Q: What is the target?

A: It is a PqqD family protein from Parvularculaceae, or possibly one domain of it. The binder is a nanobody.

Q: Here is the target sequence: MYVVPDRVVAAPVPEGVAILNTQTNRYYTLNSVGEYIWRGLCDGQTSDVIIAGLAETYDVEASRAEADLSALLSQLENAGLIAQSNEPA

And the starting nanobody, numbered sequentially rather than by an antibody scheme: QVQLVESGGGLAKPGGSLRLSCVATGTSFRLYYMGWYRQAPGKDRELVAEIMVFAFTEYADSVKGRFTISRDDAKNAVYLQMSDLKSEDTAVYYCNIKLRSYNRKRGTEDNYWGQGTRVTVSS

Predicted starting complex, target first:
Amino acid sequence: MYVVPDRVVAAPVPEGVAILNTQTNRYYTLNSVGEYIWRGLCDGQTSDVIIAGLAETYDVEASRAEADLSALLSQLENAGLIAQSNEPA
Amino acid sequence: QVQLVESGGGLAKPGGSLRLSCVATGTSFRLYYMGWYRQAPGKDRELVAEIMVFAFTEYADSVKGRFTISRDDAKNAVYLQMSDLKSEDTAVYYCNIKLRSYNRKRGTEDNYWGQGTRVTVSS
């Protein structure tokens, strides 16, 4: 569903991940749970897979994980760090 | 009812520090977005710093390296640590929070603003 554009680079940091949009020269940070999500996006996982992994790995309710993920995805897209795939069904 | 209690503003000298606090009360919902904006006399309100779930953060270019935003989810609080203050940081600072808007029947965003706290940096 989402892809990480080639112009986006990331590096681990002690508390999570730092992400740079090389087109805008803006950088962002995420904590360790956000890094888990980021790695799932880089691996091409769907939102459903990421939500299930969050609920299992971090002992949170799936509905909360879904709401938090939806908010993060919107912000990542607005920052140009992810884009939606045009892949047909 | 949601109430925002802002504190920490005041008078500072150049190079000084202030810590702004904003605590949301009156809701059991988790805050998904917390941010600080500022408005100097005669200027438009501008984003200073924002923090979302998973500590997704962004800063205005003018404050990078000097200001740090943080959140305390147990207290429903957001903080802005301001260091190396400059006269151009003089403004009224507003806390902004947004509650979750994932209700399938209504896609509305519940958006709350603080009353503002004045920060004055003068030599």

Where is the site?

A: It spans a target strand, R26 to L30, the loop residue N31, and neighbouring helices bearing V33, I37, D68, L72 and Q75. The nanobody meets it mainly through CDR2. All structures and outcomes here are computed, not measured. Each round makes swaps in the parent, the best design so far.

Q: Round one makes F56→W and Y59→Q in CDR2. What happens?

A: The variant scores below the parent and has no reliable pose. F56 sits among target Y28, L30, L72, Q75, L76 and L81, a mostly hydrophobic pocket, while Y59 only grazes target R26. Tryptophan may be too bulky, but the swaps cannot be separated.

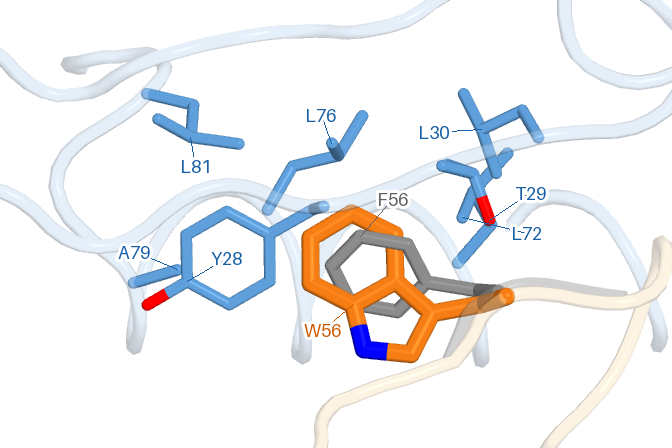
F56→W near target Y28, L30 and L72, with the old side chain gray, the new one orange and target residues blue. Only one of the repeated predictions is pictured each time, with dashes for its possible hydrogen bonds; the text counts only contacts that most of the models share.

Q: What about T57→A, also in CDR2?

A: That is a predicted gain, and it becomes the parent. Threonine makes a backbone-to-backbone hydrogen bond with target T29, plus another hydrogen bond to it. Alanine keeps only the backbone pairing, and binder Y33 now packs against target Q75. A smaller side chain may let the loop settle better.

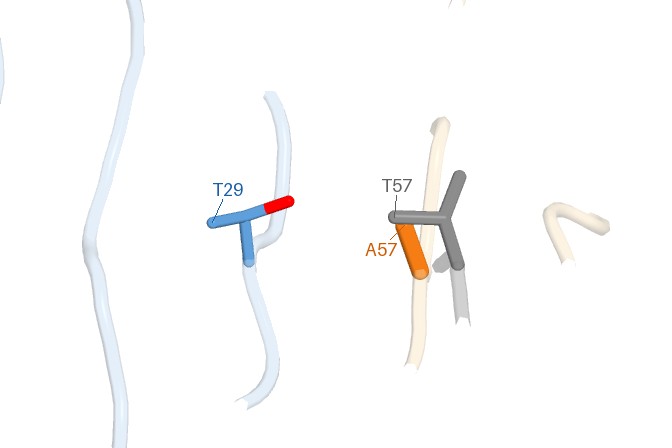
T57→A beside target T29.

Q: And Y33→R in CDR1, with Y59→N?

A: The modelled interaction gets much weaker, and placement becomes uncertain. In this parent, Y33 hydrogen-bonds to target Q75 and packs against it, while Y59 rests on target Y27 and pairs with its backbone. Losing either ring could cost packing.

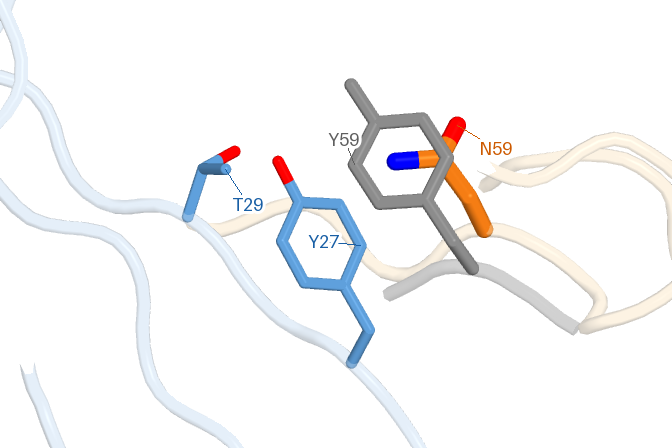
Y59→N near target Y27 and T29.

Q: How do F56→I and Y59→K fare?

A: They score far below the parent, with no dependable pose. Isoleucine is hydrophobic, but its branched shape may fill the F56 pocket poorly. Lysine puts a charge beside target Y27, which could also contribute.

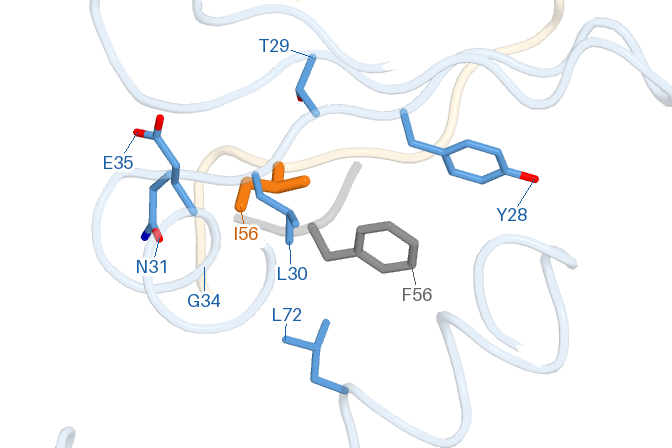
F56→I, laid onto the parent's pose, near target Y28, L30 and L72.

Q: What does A57→Q do alone?

A: It is predicted to be harmful. Alanine pairs with the backbone of target T29, whereas the glutamine variant has no trustworthy pose. With the main chains so close, a longer side chain may lack room.

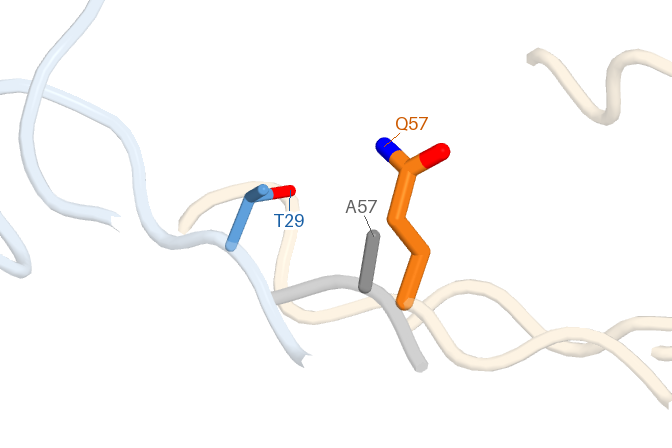
A57→Q beside target T29.

Q: What comes of F56→H with Y59→I?

A: A large predicted loss, again without a settled pose. Histidine keeps a ring at 56 but is smaller and more polar, plausibly a poor match for the target's leucines. The ring against target Y27 goes too, so this round alone cannot assign the cause.

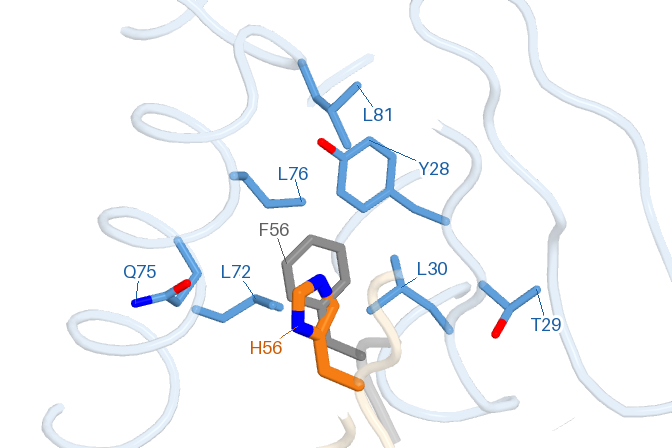
F56→H, laid onto the parent's pose, near target Y28, L30, L72 and L76.

Q: And A57→L?

A: Leucine scores far below alanine, and the model cannot place the binder reliably. Both a polar and a hydrophobic larger residue now fare poorly beside target T29, which suggests that size is the problem.

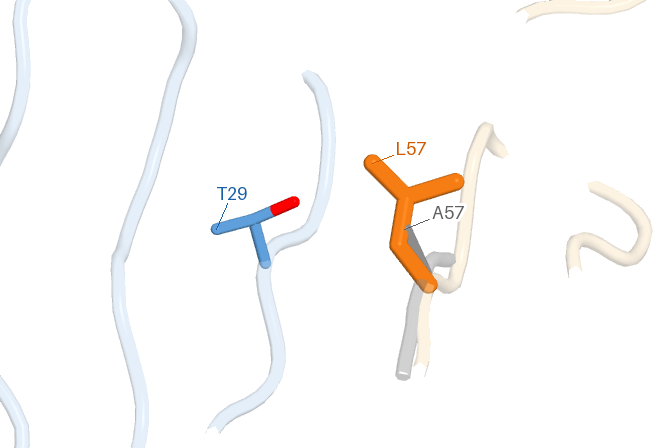
A57→L beside target T29.

Q: What happens with F54→Y and F56→H in CDR2?

A: The pair is predicted to be very harmful and leaves the pose unresolved. F54 hydrogen-bonds through its backbone to target N31 and packs against target V33, G34, I37, D68 and L72. Both swaps add polar atoms in largely nonpolar surroundings, where burying them is probably costly.

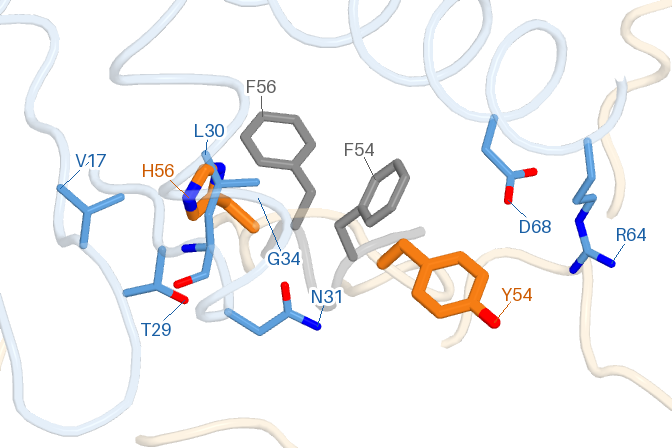
F54→Y and F56→H, laid onto the parent's pose, near target L30, N31, G34 and D68.

Q: How about Y59→I with R104→P in CDR3?

A: The modelled interaction gets stronger, and both swaps carry forward. Isoleucine keeps the backbone bond and packing with target Y27, so 59 need not be aromatic. Position 104 has no lasting target contact before or after, and the contacts do not explain the gain. The result does hint that F56→H drives the loss in round six.

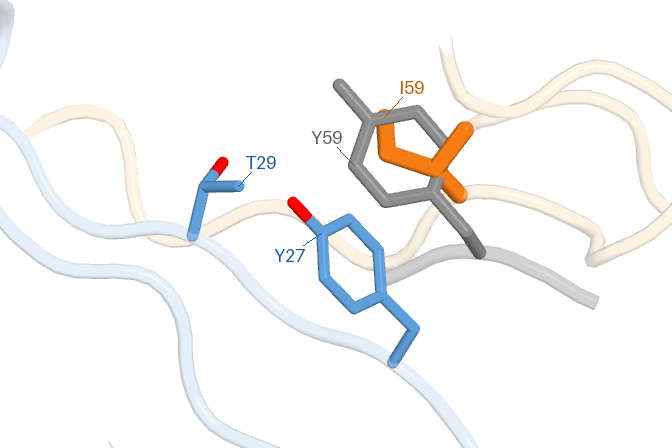
Y59→I near target Y27 and T29.

Q: And A55→G in CDR2, with Y102→P in CDR3?

A: This scores above the parent and replaces it. Alanine packs on target N31, while glycine only brushes target T29, L30 and N31. Binder V53 also loses its packing on target L72, and 102 has no stable contact either way. Glycine might ease the CDR2 turn, or proline stiffen CDR3, but the contacts do not account for the gain.

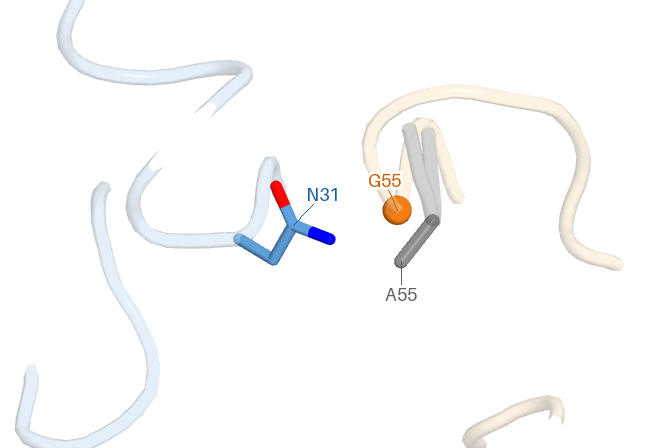
A55→G beside target N31.

Q: What do F54→S and F56→Y give?

A: A large predicted loss, with no credible pose. Serine removes the ring lying against target V33, I37 and L72, and tyrosine brings a hydroxyl to the leucine-rich pocket around 56. Either could be responsible.

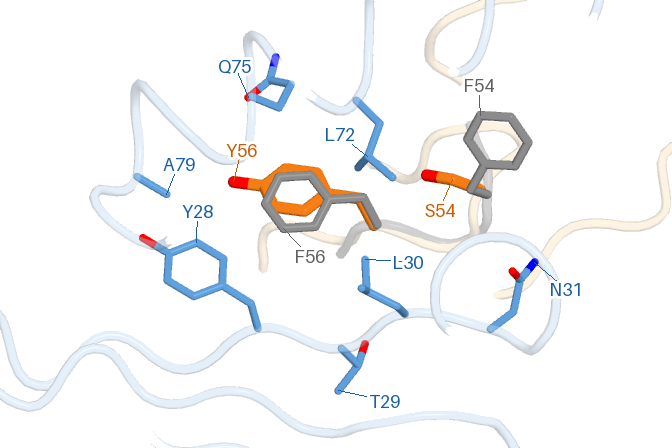
F56→Y and F54→S near target Y28, L30, N31 and L72.

Q: What about F54→L with I59→R?

A: The modelled interaction becomes much weaker. Leucine keeps the backbone bond with target N31 and packs on target V33, D68 and L72, but no longer reaches I37. Arginine loses both the backbone pairing and the packing with target Y27. The grip seems to loosen at both ends of this CDR2 stretch.

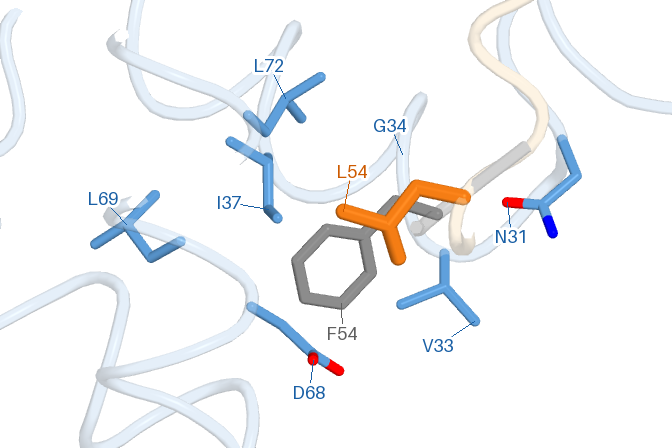
F54→L near target N31, V33, I37 and L72.

Q: And R30→Q in CDR1, with F54→L?

A: That scores far below the parent. Binder R30 forms a salt bridge with target D68 and packs on target R64 despite their like charges, while glutamine holds neither. L54 still bonds to target N31 and touches D68 and L72, but misses V33 and I37. Both leucine variants suggest the ring's reach matters, though neither isolates it.

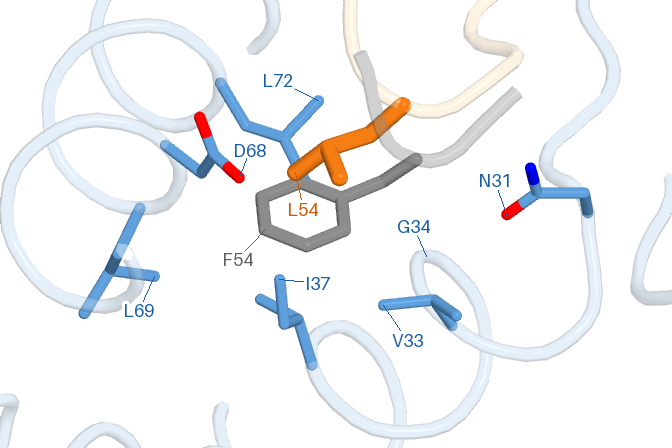
F54→L near target V33, I37, D68 and L72.

Q: How does R30→Y do, with N103→D in CDR3?

A: It is a predicted loss. Tyrosine still packs on target R64 but trades the salt bridge to D68 for a hydrogen bond, and binder M52 loses its packing on target A71. Position 103 stays out of steady contact. The salt bridge may outweigh the repulsion from R64, although the new aspartate could act indirectly.

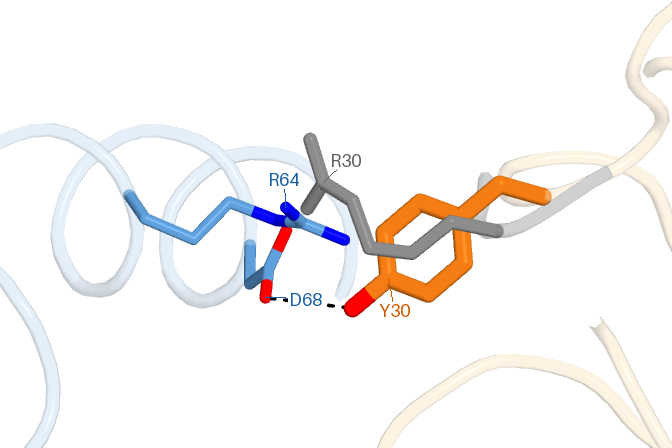
R30→Y near target R64 and D68.

Q: What about M52→H and A57→L in CDR2?

A: Together they are predicted to be strongly harmful, with no reliable placement. M52 lies against target A71 and Q75, and A57 pairs with target T29. Since A57→L alone causes a large loss in round seven, this says little about histidine at 52.

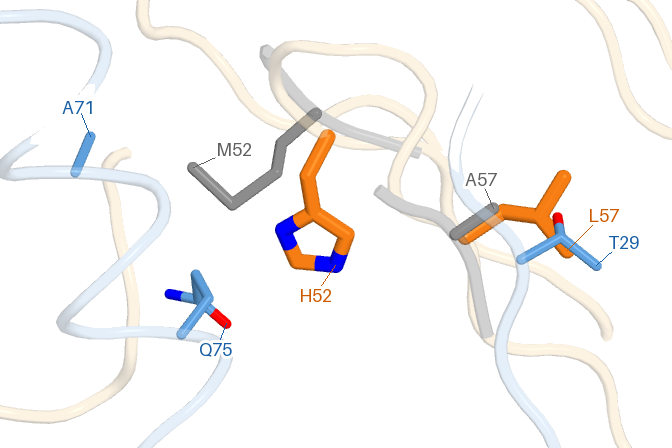
A57→L and M52→H near target T29, A71 and Q75.

Q: And F29→S with Y33→I, both in CDR1?

A: The modelled interaction weakens. Isoleucine loses tyrosine's hydrogen bond and packing with target Q75. Binder M52 leaves target A71, while binder V53 regains target L72. Losing Q75 is a plausible cause, but binder position 29, which has no steady contact either way, might shape the loop.

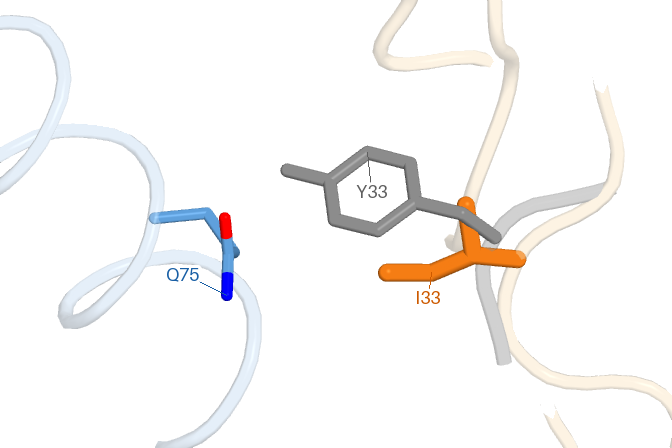
Y33→I beside target Q75.

Q: Which design is best overall?

A: The one from round ten, carrying A55→G, T57→A, Y59→I, Y102→P and R104→P. It scores far above the start, and its predicted interface is moderately confident.

Its sequence is: QVQLVESGGGLAKPGGSLRLSCVATGTSFRLYYMGWYRQAPGKDRELVAEIMVFGFAEIADSVKGRFTISRDDAKNAVYLQMSDLKSEDTAVYYCNIKLRSPNPKRGTEDNYWGQGTRVTVSS

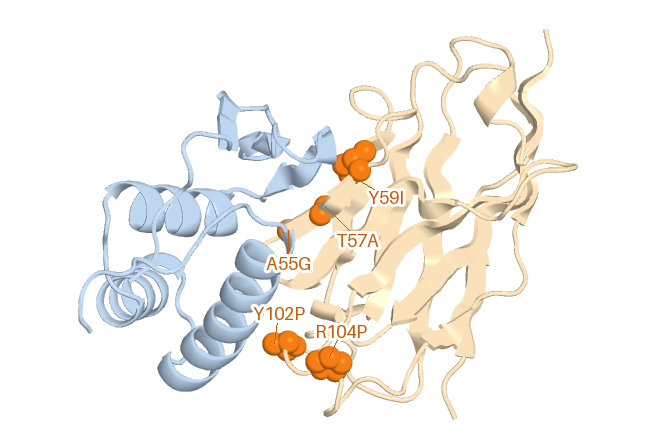
The final complex, with the target pale blue, the binder pale orange and side chains that differ from the start as orange spheres.

Q: So what does this target want from a binder?

A: The predictions favor a CDR2 that pairs backbone to backbone with target Y27, T29 and N31, through binder positions 59, 57 and 54. They favor phenylalanine at 54, against target V33, I37 and L72, and at 56, in the pocket of target Y28, L30, L72, L76 and L81. Position 57 does best small, as alanine, and 59 suits a side chain that packs on target Y27, such as isoleucine.

Around that core, the best model has binder R30 and E58 forming salt bridges with target D68 and R26 respectively, Y33 bonding to target Q75, and M52 resting on target A71 and Q75. Glycine at 55 and the CDR3 prolines belong to predicted gains, without individual credit.

The clearest thing to avoid is a large residue at 57. The predictions also disfavor replacing either phenylalanine, putting polar or charged residues at 59, and giving up R30 or Y33, though that evidence comes entirely from paired swaps.